# Shaping a minibinder's interface with FlgN

The target was the flagellar protein FlgN from a Marinimicrobia bacterium.

Target sequence: MGNYALTKFDDLCDTLNLELQFYEELIIAMKHKQNSIVQGNKEKIKEAIYQEREASQNILKQMEVRNELARLISTKTESQNGKNTLLRLIQKADEKSKIKLMEIRRKMHLSVIEIDKLNSENKYLLSASIVHVKDLVKVFLTAGEGSHFHYGINGSMKNGQKDNRVLDFRI

Starting minibinder: MLSDDDRRLYRIFILNLQEPDSWLLDFFDIEEKFMKKLSEFKKKSKKSGSDSGTKKKIKKIARKFLRLLEKILEKFARR

The predicted pose of the binder on its target:
Amino acid sequence: MGNYALTKFDDLCDTLNLELQFYEELIIAMKHKQNSIVQGNKEKIKEAIYQEREASQNILKQMEVRNELARLISTKTESQNGKNTLLRLIQKADEKSKIKLMEIRRKMHLSVIEIDKLNSENKYLLSASIVHVKDLVKVFLTAGEGSHFHYGINGSMKNGQKDNRVLDFRI
Amino acid sequence: MLSDDDRRLYRIFILNLQEPDSWLLDFFDIEEKFMKKLSEFKKKSKKSGSDSGTKKKIKKIARKFLRLLEKILEKFARR
């Protein structure tokens, strides 16, 4: 194996490890968002949105870096056929690099599954919170004046306590 | 050149960066505006007492807020 080939696969390991680090940062931000939605904490939800955006942008950048490096390792025929998957790229590596790259790939796949799961959970929780606010406004419009309402973004999570952080309908 | 995982991430990022994150920020802006108007109406009601014109204005704002929430949920559900 030539020095250029070993250097390119070492670069691929470094690139994928950095990409994996950003996947893990996105997971942390998504968990922060989920906790903040459950707490009904508007400021923490905003903070988590910005953390998600930053991690997502970094992942997109690293995907481009990885794709460029994959192009440099690939033959012209492989690139033109559009069959340059990470797995095929790893199979070109020496045995030592292949072991490292396969482990990083496994961790990246598990992270994508977790990201997908958290995305679905947060979407559901946020929708449920918005539905609760919608229903409270509907009750206000139909129940008439003088009714006292308290509703927070996650008011159903704390039954019997005042946890309305956004709305207080006392008219 | 995209793997199945890459395609899944692109779909998530488009949905998060263009719709869900935008919806969260819009929701907070709408909520803040609504609470501000309610606070303003509560102050006016205290000074001059409760009247039907003030209550009608509050209901009109609440209906606008409701329509906006429904539009947000519709777009969110389609994604």

All structures and outcomes here are predictions from a structural model, plausible but untested by experiment.

## The binder's ends and its two helices

The first candidate, with the binder substitutions S3→L + F76→M, outperformed the starting design in silico and became the running best. S3 had no lasting partner, whereas leucine lay against FlgN's R66 and M108. Methionine kept the phenylalanine's contacts with target K123, L126 and S127 and added a backbone hydrogen bond to K123. The binder's M1 also engaged target R66 and N67. Extra nonpolar contact may have helped, but neither substitution was tested alone.

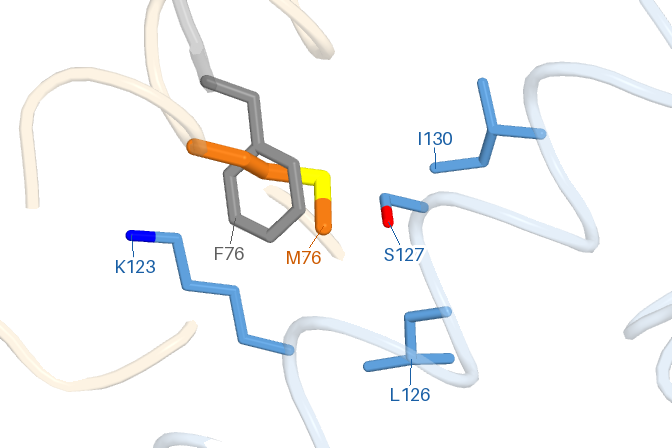
F76→M beside FlgN's K123, L126, S127 and I130, with the old side chain in gray, the new one in orange and target residues in blue. Dashes in these pictures mark polar contacts in a single prediction; some don't hold up in repeat predictions, and the text doesn't count them.

R63→F + I72→E underperformed the running best in silico. The new ring met only target L141, as arginine had, while glutamate gave up a faint touch on target I130. Binder M1 also lost its hold on R66 and N67 of FlgN. A charge beside the nonpolar I130 is one possible cause.

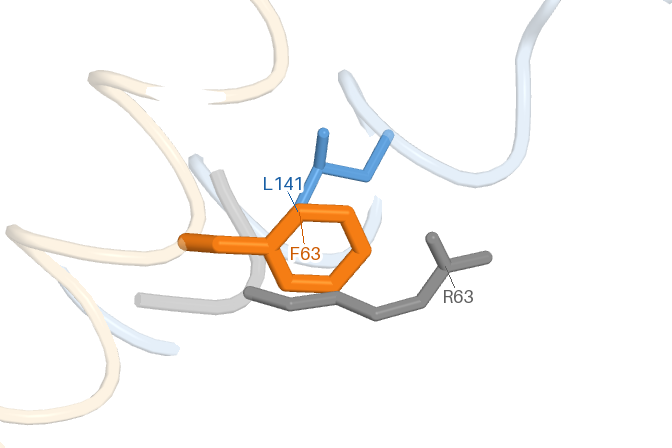
R63→F next to FlgN's L141.

L38→I came out about level with the running best and was not kept. The side chain traded target I171 for F140, apparently an even exchange of hydrophobic partners.

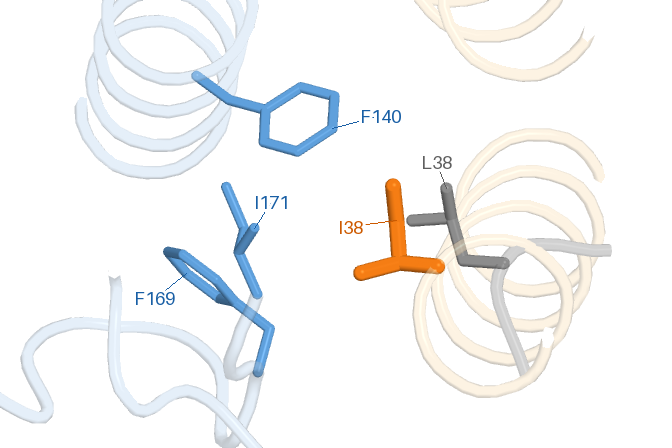
L38→I with target F140, F169 and I171.

The pair D5→E + L73→K underperformed in silico. D5 had only grazed target T85, and the longer glutamate reached H109 and V112, hydrogen-bonding to the histidine. L73, however, had nestled among FlgN's S127, I130, V131 and K134. Lysine lost that packing and put its positive charge near that of K134, and the binder shifted. This probably outweighed any gain at position 5.

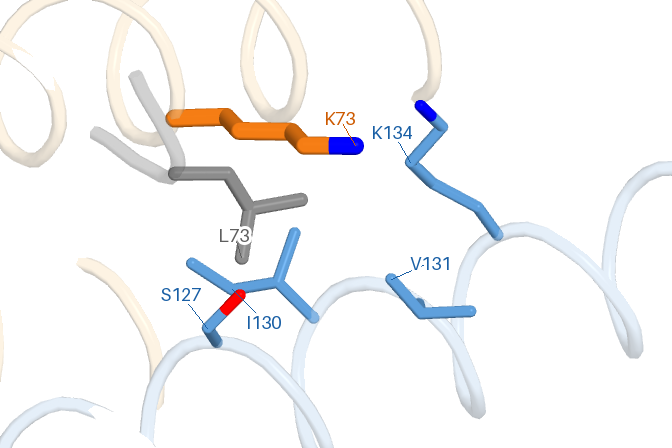
L73→K among target S127, I130, V131 and K134.

A77→S made no appreciable difference and was left behind. Alanine had just brushed target K123, and serine found no steady partner, suggesting that this spot near the end of the second helix contributed little.

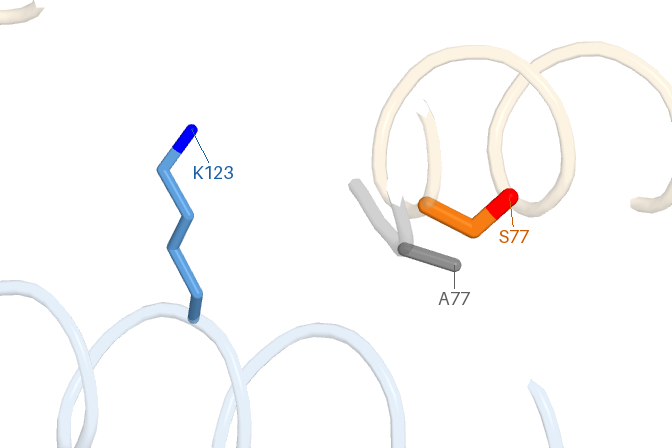
A77→S near target K123.

With I14→M + A62→W, the candidate underperformed in silico. Position 14 moved from target M63 to L60, and tryptophan added target V137 to alanine's partners, F140 and L141. The binder changed position, and its M1 let go of target R66 and N67. The bulky ring may have crowded a close approach to FlgN, though the methionine could share the blame.

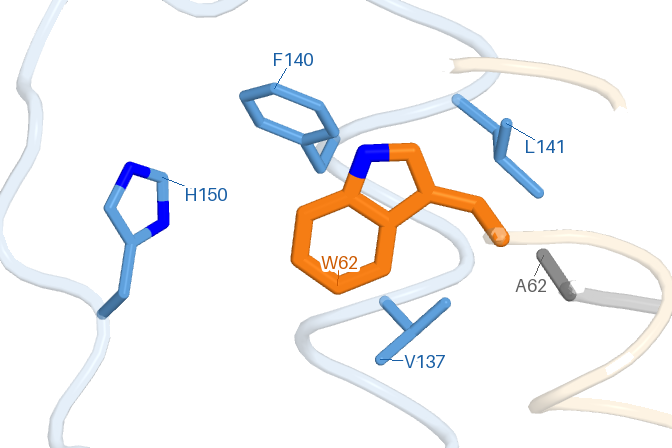
A62→W with target V137, F140, L141 and H150.

D51→L + L66→I outperformed the running best in silico, and both substitutions were carried forward. Position 51 had no steady contact with FlgN before or after. At 66, isoleucine retained target K134 and K138 and also reached V137, while binder E70 settled against K134. The differently branched side chain may better suit this patch of valine and lysine stems, but an indirect effect from position 51 cannot be excluded.

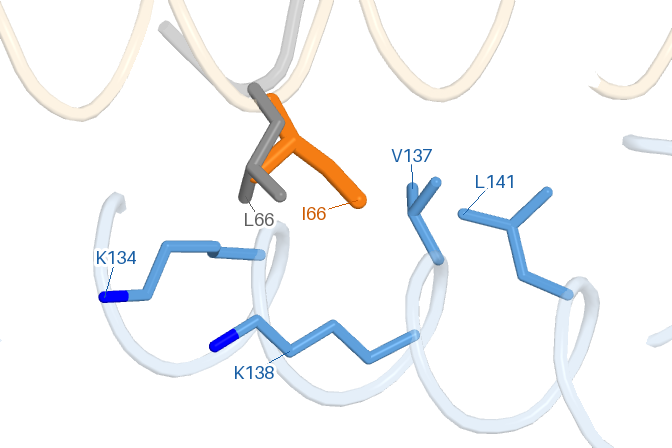
L66→I beside target K134, V137, K138 and L141.

## The first helix and the N-terminus

F13→L + F34→Y roughly matched the running best and was not adopted. Leucine kept target Y23 and V112 but exchanged I115 for M63. Tyrosine lost the contacts F34 had made with target L167 and F169. Meanwhile, binder D6 gained a salt bridge to target R105 and a hydrogen bond to H109, which may have offset the losses.

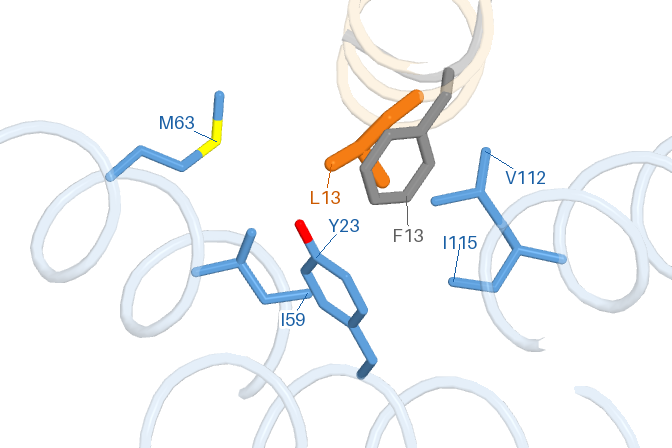
F13→L among target Y23, I59, M63, V112 and I115.

F27→L + L69→I underperformed by a wide margin in silico. Position 27 left target V166 for I130 and V133. Position 69, on the second helix, swapped target I130 for V133 while keeping K134. The binder shifted, and its N-terminal contacts rearranged. Reshaping two side chains around one hydrophobic patch may have disturbed the overall fit, but their effects cannot be separated.

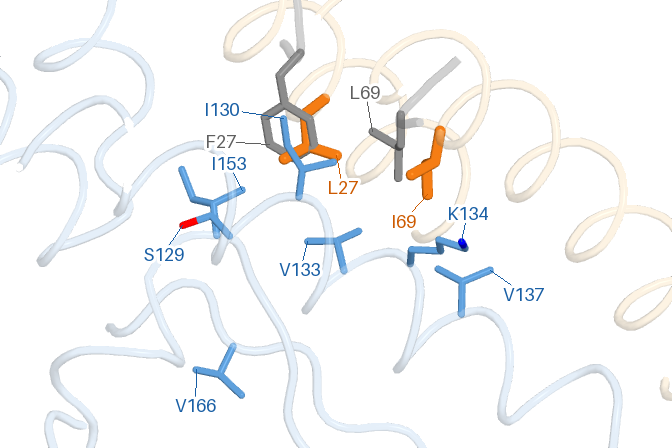
F27→L + L69→I with target residues including I130, V133, K134 and V166.

L2→F + E31→V outperformed in silico, giving a new running best. L2 had held FlgN through backbone hydrogen bonds to N84 and L86. Phenylalanine kept the bond to L86 and tucked its ring among target L16, R66, T85, L86 and L89. Valine stayed on target L167 but gave up glutamate's contact with V166 and salt bridge to K42. Filling the leucine-rich pocket is the likelier explanation, although no candidate isolated it.

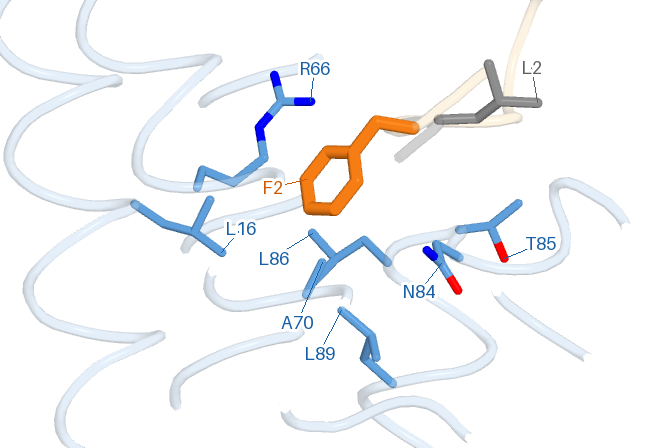
L2→F with target residues including L16, R66, T85, L86 and L89.

On its own, F13→L underperformed this running best in silico. Leucine still met target Y23, M63 and V112 but lost I115. Elsewhere, binder D5 lost its salt bridge to target R105, and binder Y10 its hydrogen bond to target R66. The smaller side chain probably filled the site less well, at a cost that depended on context, since it had been tolerated alongside F34→Y in an earlier design.

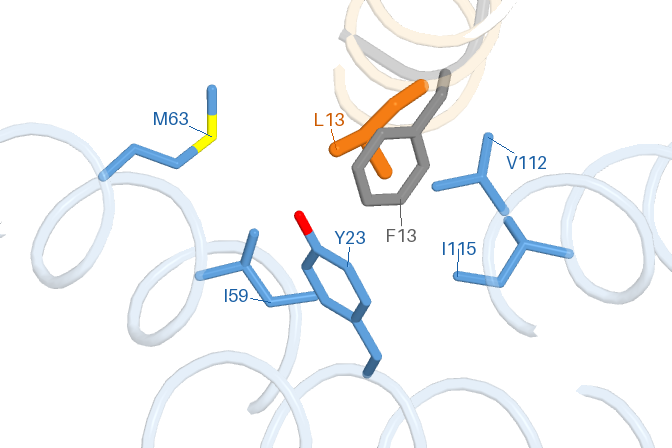
F13→L with FlgN's Y23, I59, M63, V112 and I115.

The combination F13→L + M76→L underperformed in silico as well. Position 13 again lost target I115. On the second helix, L76 touched only target L126, where methionine had also reached K123 and S127. Because F13→L had already been a setback alone, this result says little about leucine at 76.

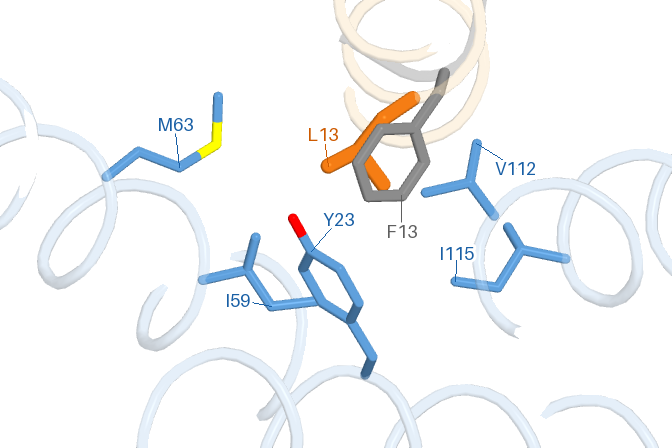
F13→L, from the paired candidate, near target Y23, I59, M63, V112 and I115.

The single substitution P20→I outperformed the running best in silico and was kept. Proline had rested on target R53, whereas isoleucine lay against N119 and K123 on another stretch of FlgN. Salt bridges also formed from binder D6 to target R66 and from binder R8 to target D116, although the one from binder D5 to target R105 disappeared. Proline cannot donate a backbone hydrogen bond and tends to bend helices, so the benefit may have come from helix geometry as well as new packing.

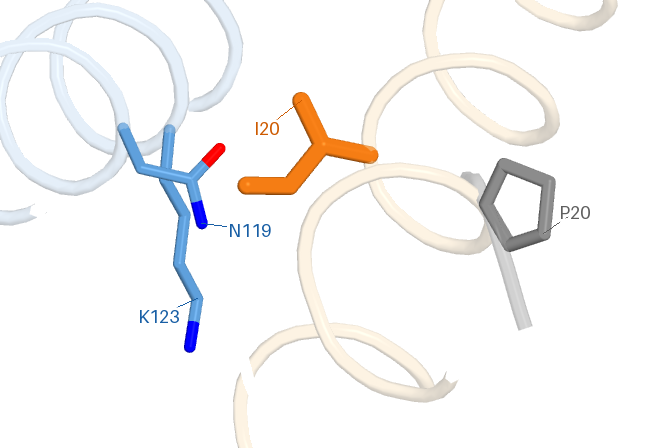
P20→I beside target N119 and K123, with the earlier binder overlaid on the new pose.

## The rim and the polar contacts

L38→M + K43→E performed much like the running best, which stayed in place. Methionine lost leucine's contact with target F169, and position 43 had no steady partner with either charge. As with L38→I, this end of the first helix seemed forgiving.

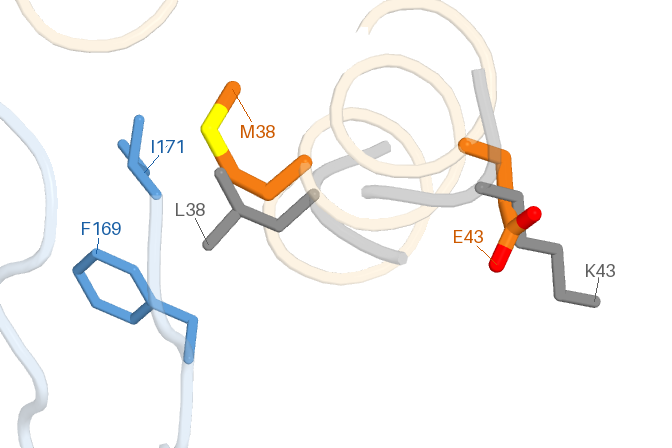
L38→M + K43→E with target F169 and I171.

K42→V + M76→L was effectively a tie and was not carried forward. The binder's K42 had only skimmed target R170, so valine had little to lose. This time L76 preserved methionine's contacts with target K123, L126 and S127, suggesting that either side chain could serve there.

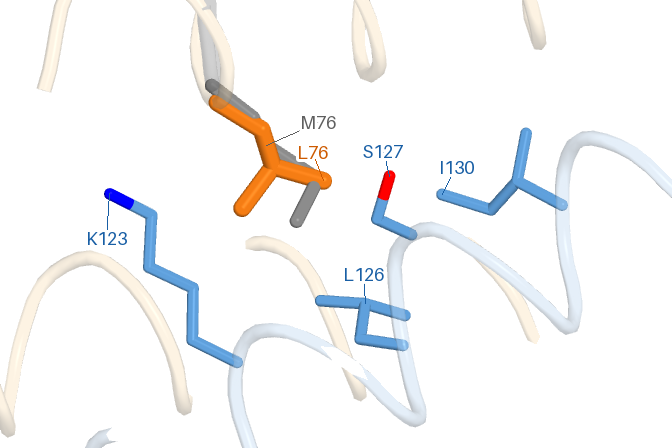
M76→L beside target K123, L126, S127 and I130.

N16→P + D21→N finished about even, leaving the running best unchanged. Position 16 made only glancing contact with target N119 in either form. D21 had formed a salt bridge with target K33 while sitting near the like-charged E52. Asparagine hydrogen-bonded to both and stayed against I49. Removing an attraction and a repulsion together may have cancelled out.

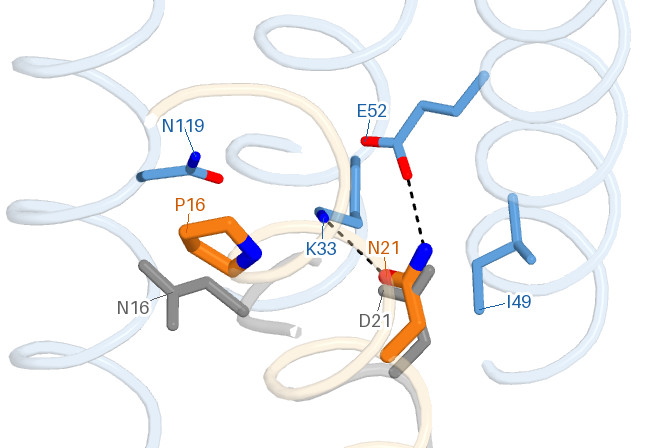
N16→P + D21→N with target K33, I49, E52 and N119.

## The whole interface

The best design overall carried L2→F + S3→L + P20→I + E31→V + D51→L + L66→I + F76→M. It far outperformed the starting design in silico, and its interface was predicted with confidence.

Final sequence: MFLDDDRRLYRIFILNLQEIDSWLLDFFDIVEKFMKKLSEFKKKSKKSGSLSGTKKKIKKIARKFIRLLEKILEKMARR

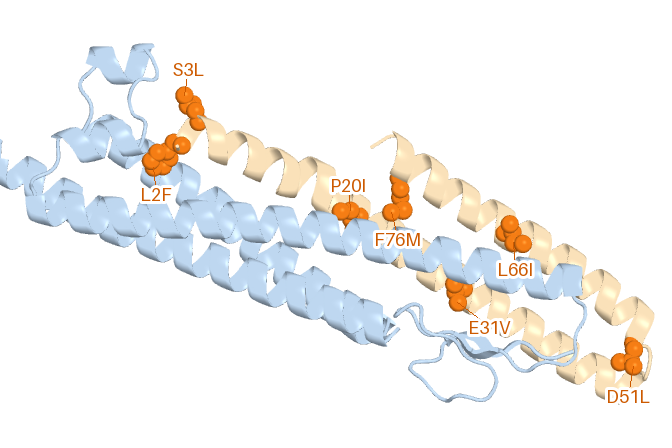
The final complex, with FlgN in pale blue, the binder in pale orange and side chains that differ from the start as orange spheres.

Against FlgN, the predictions favored a long hydrophobic face spread over both binder helices. On the first, that meant an aromatic ring at position 2 for the pocket around target L16 and L86, phenylalanine over leucine at 13, and isoleucine over proline at 20, the only gain traced to a single substitution. Binder L9, I12, L24, F27 and F28 extended this face, flanked by salt bridges from D6, R8 and E32.

On the second helix, the favored pattern was a small residue at 62, followed by aliphatic side chains at 66, 69, 73 and 76 along the target stretch from K123 to L141. Binder positions 16, 21, 38, 42, 43 and 77 tolerated the substitutions tried.

The predictions argued against a charge at 72 or 73, a bulky ring at 62 and, most strongly, F27→L + L69→I. Each of these warnings came from a paired change, so the blame on any one residue remains an inference.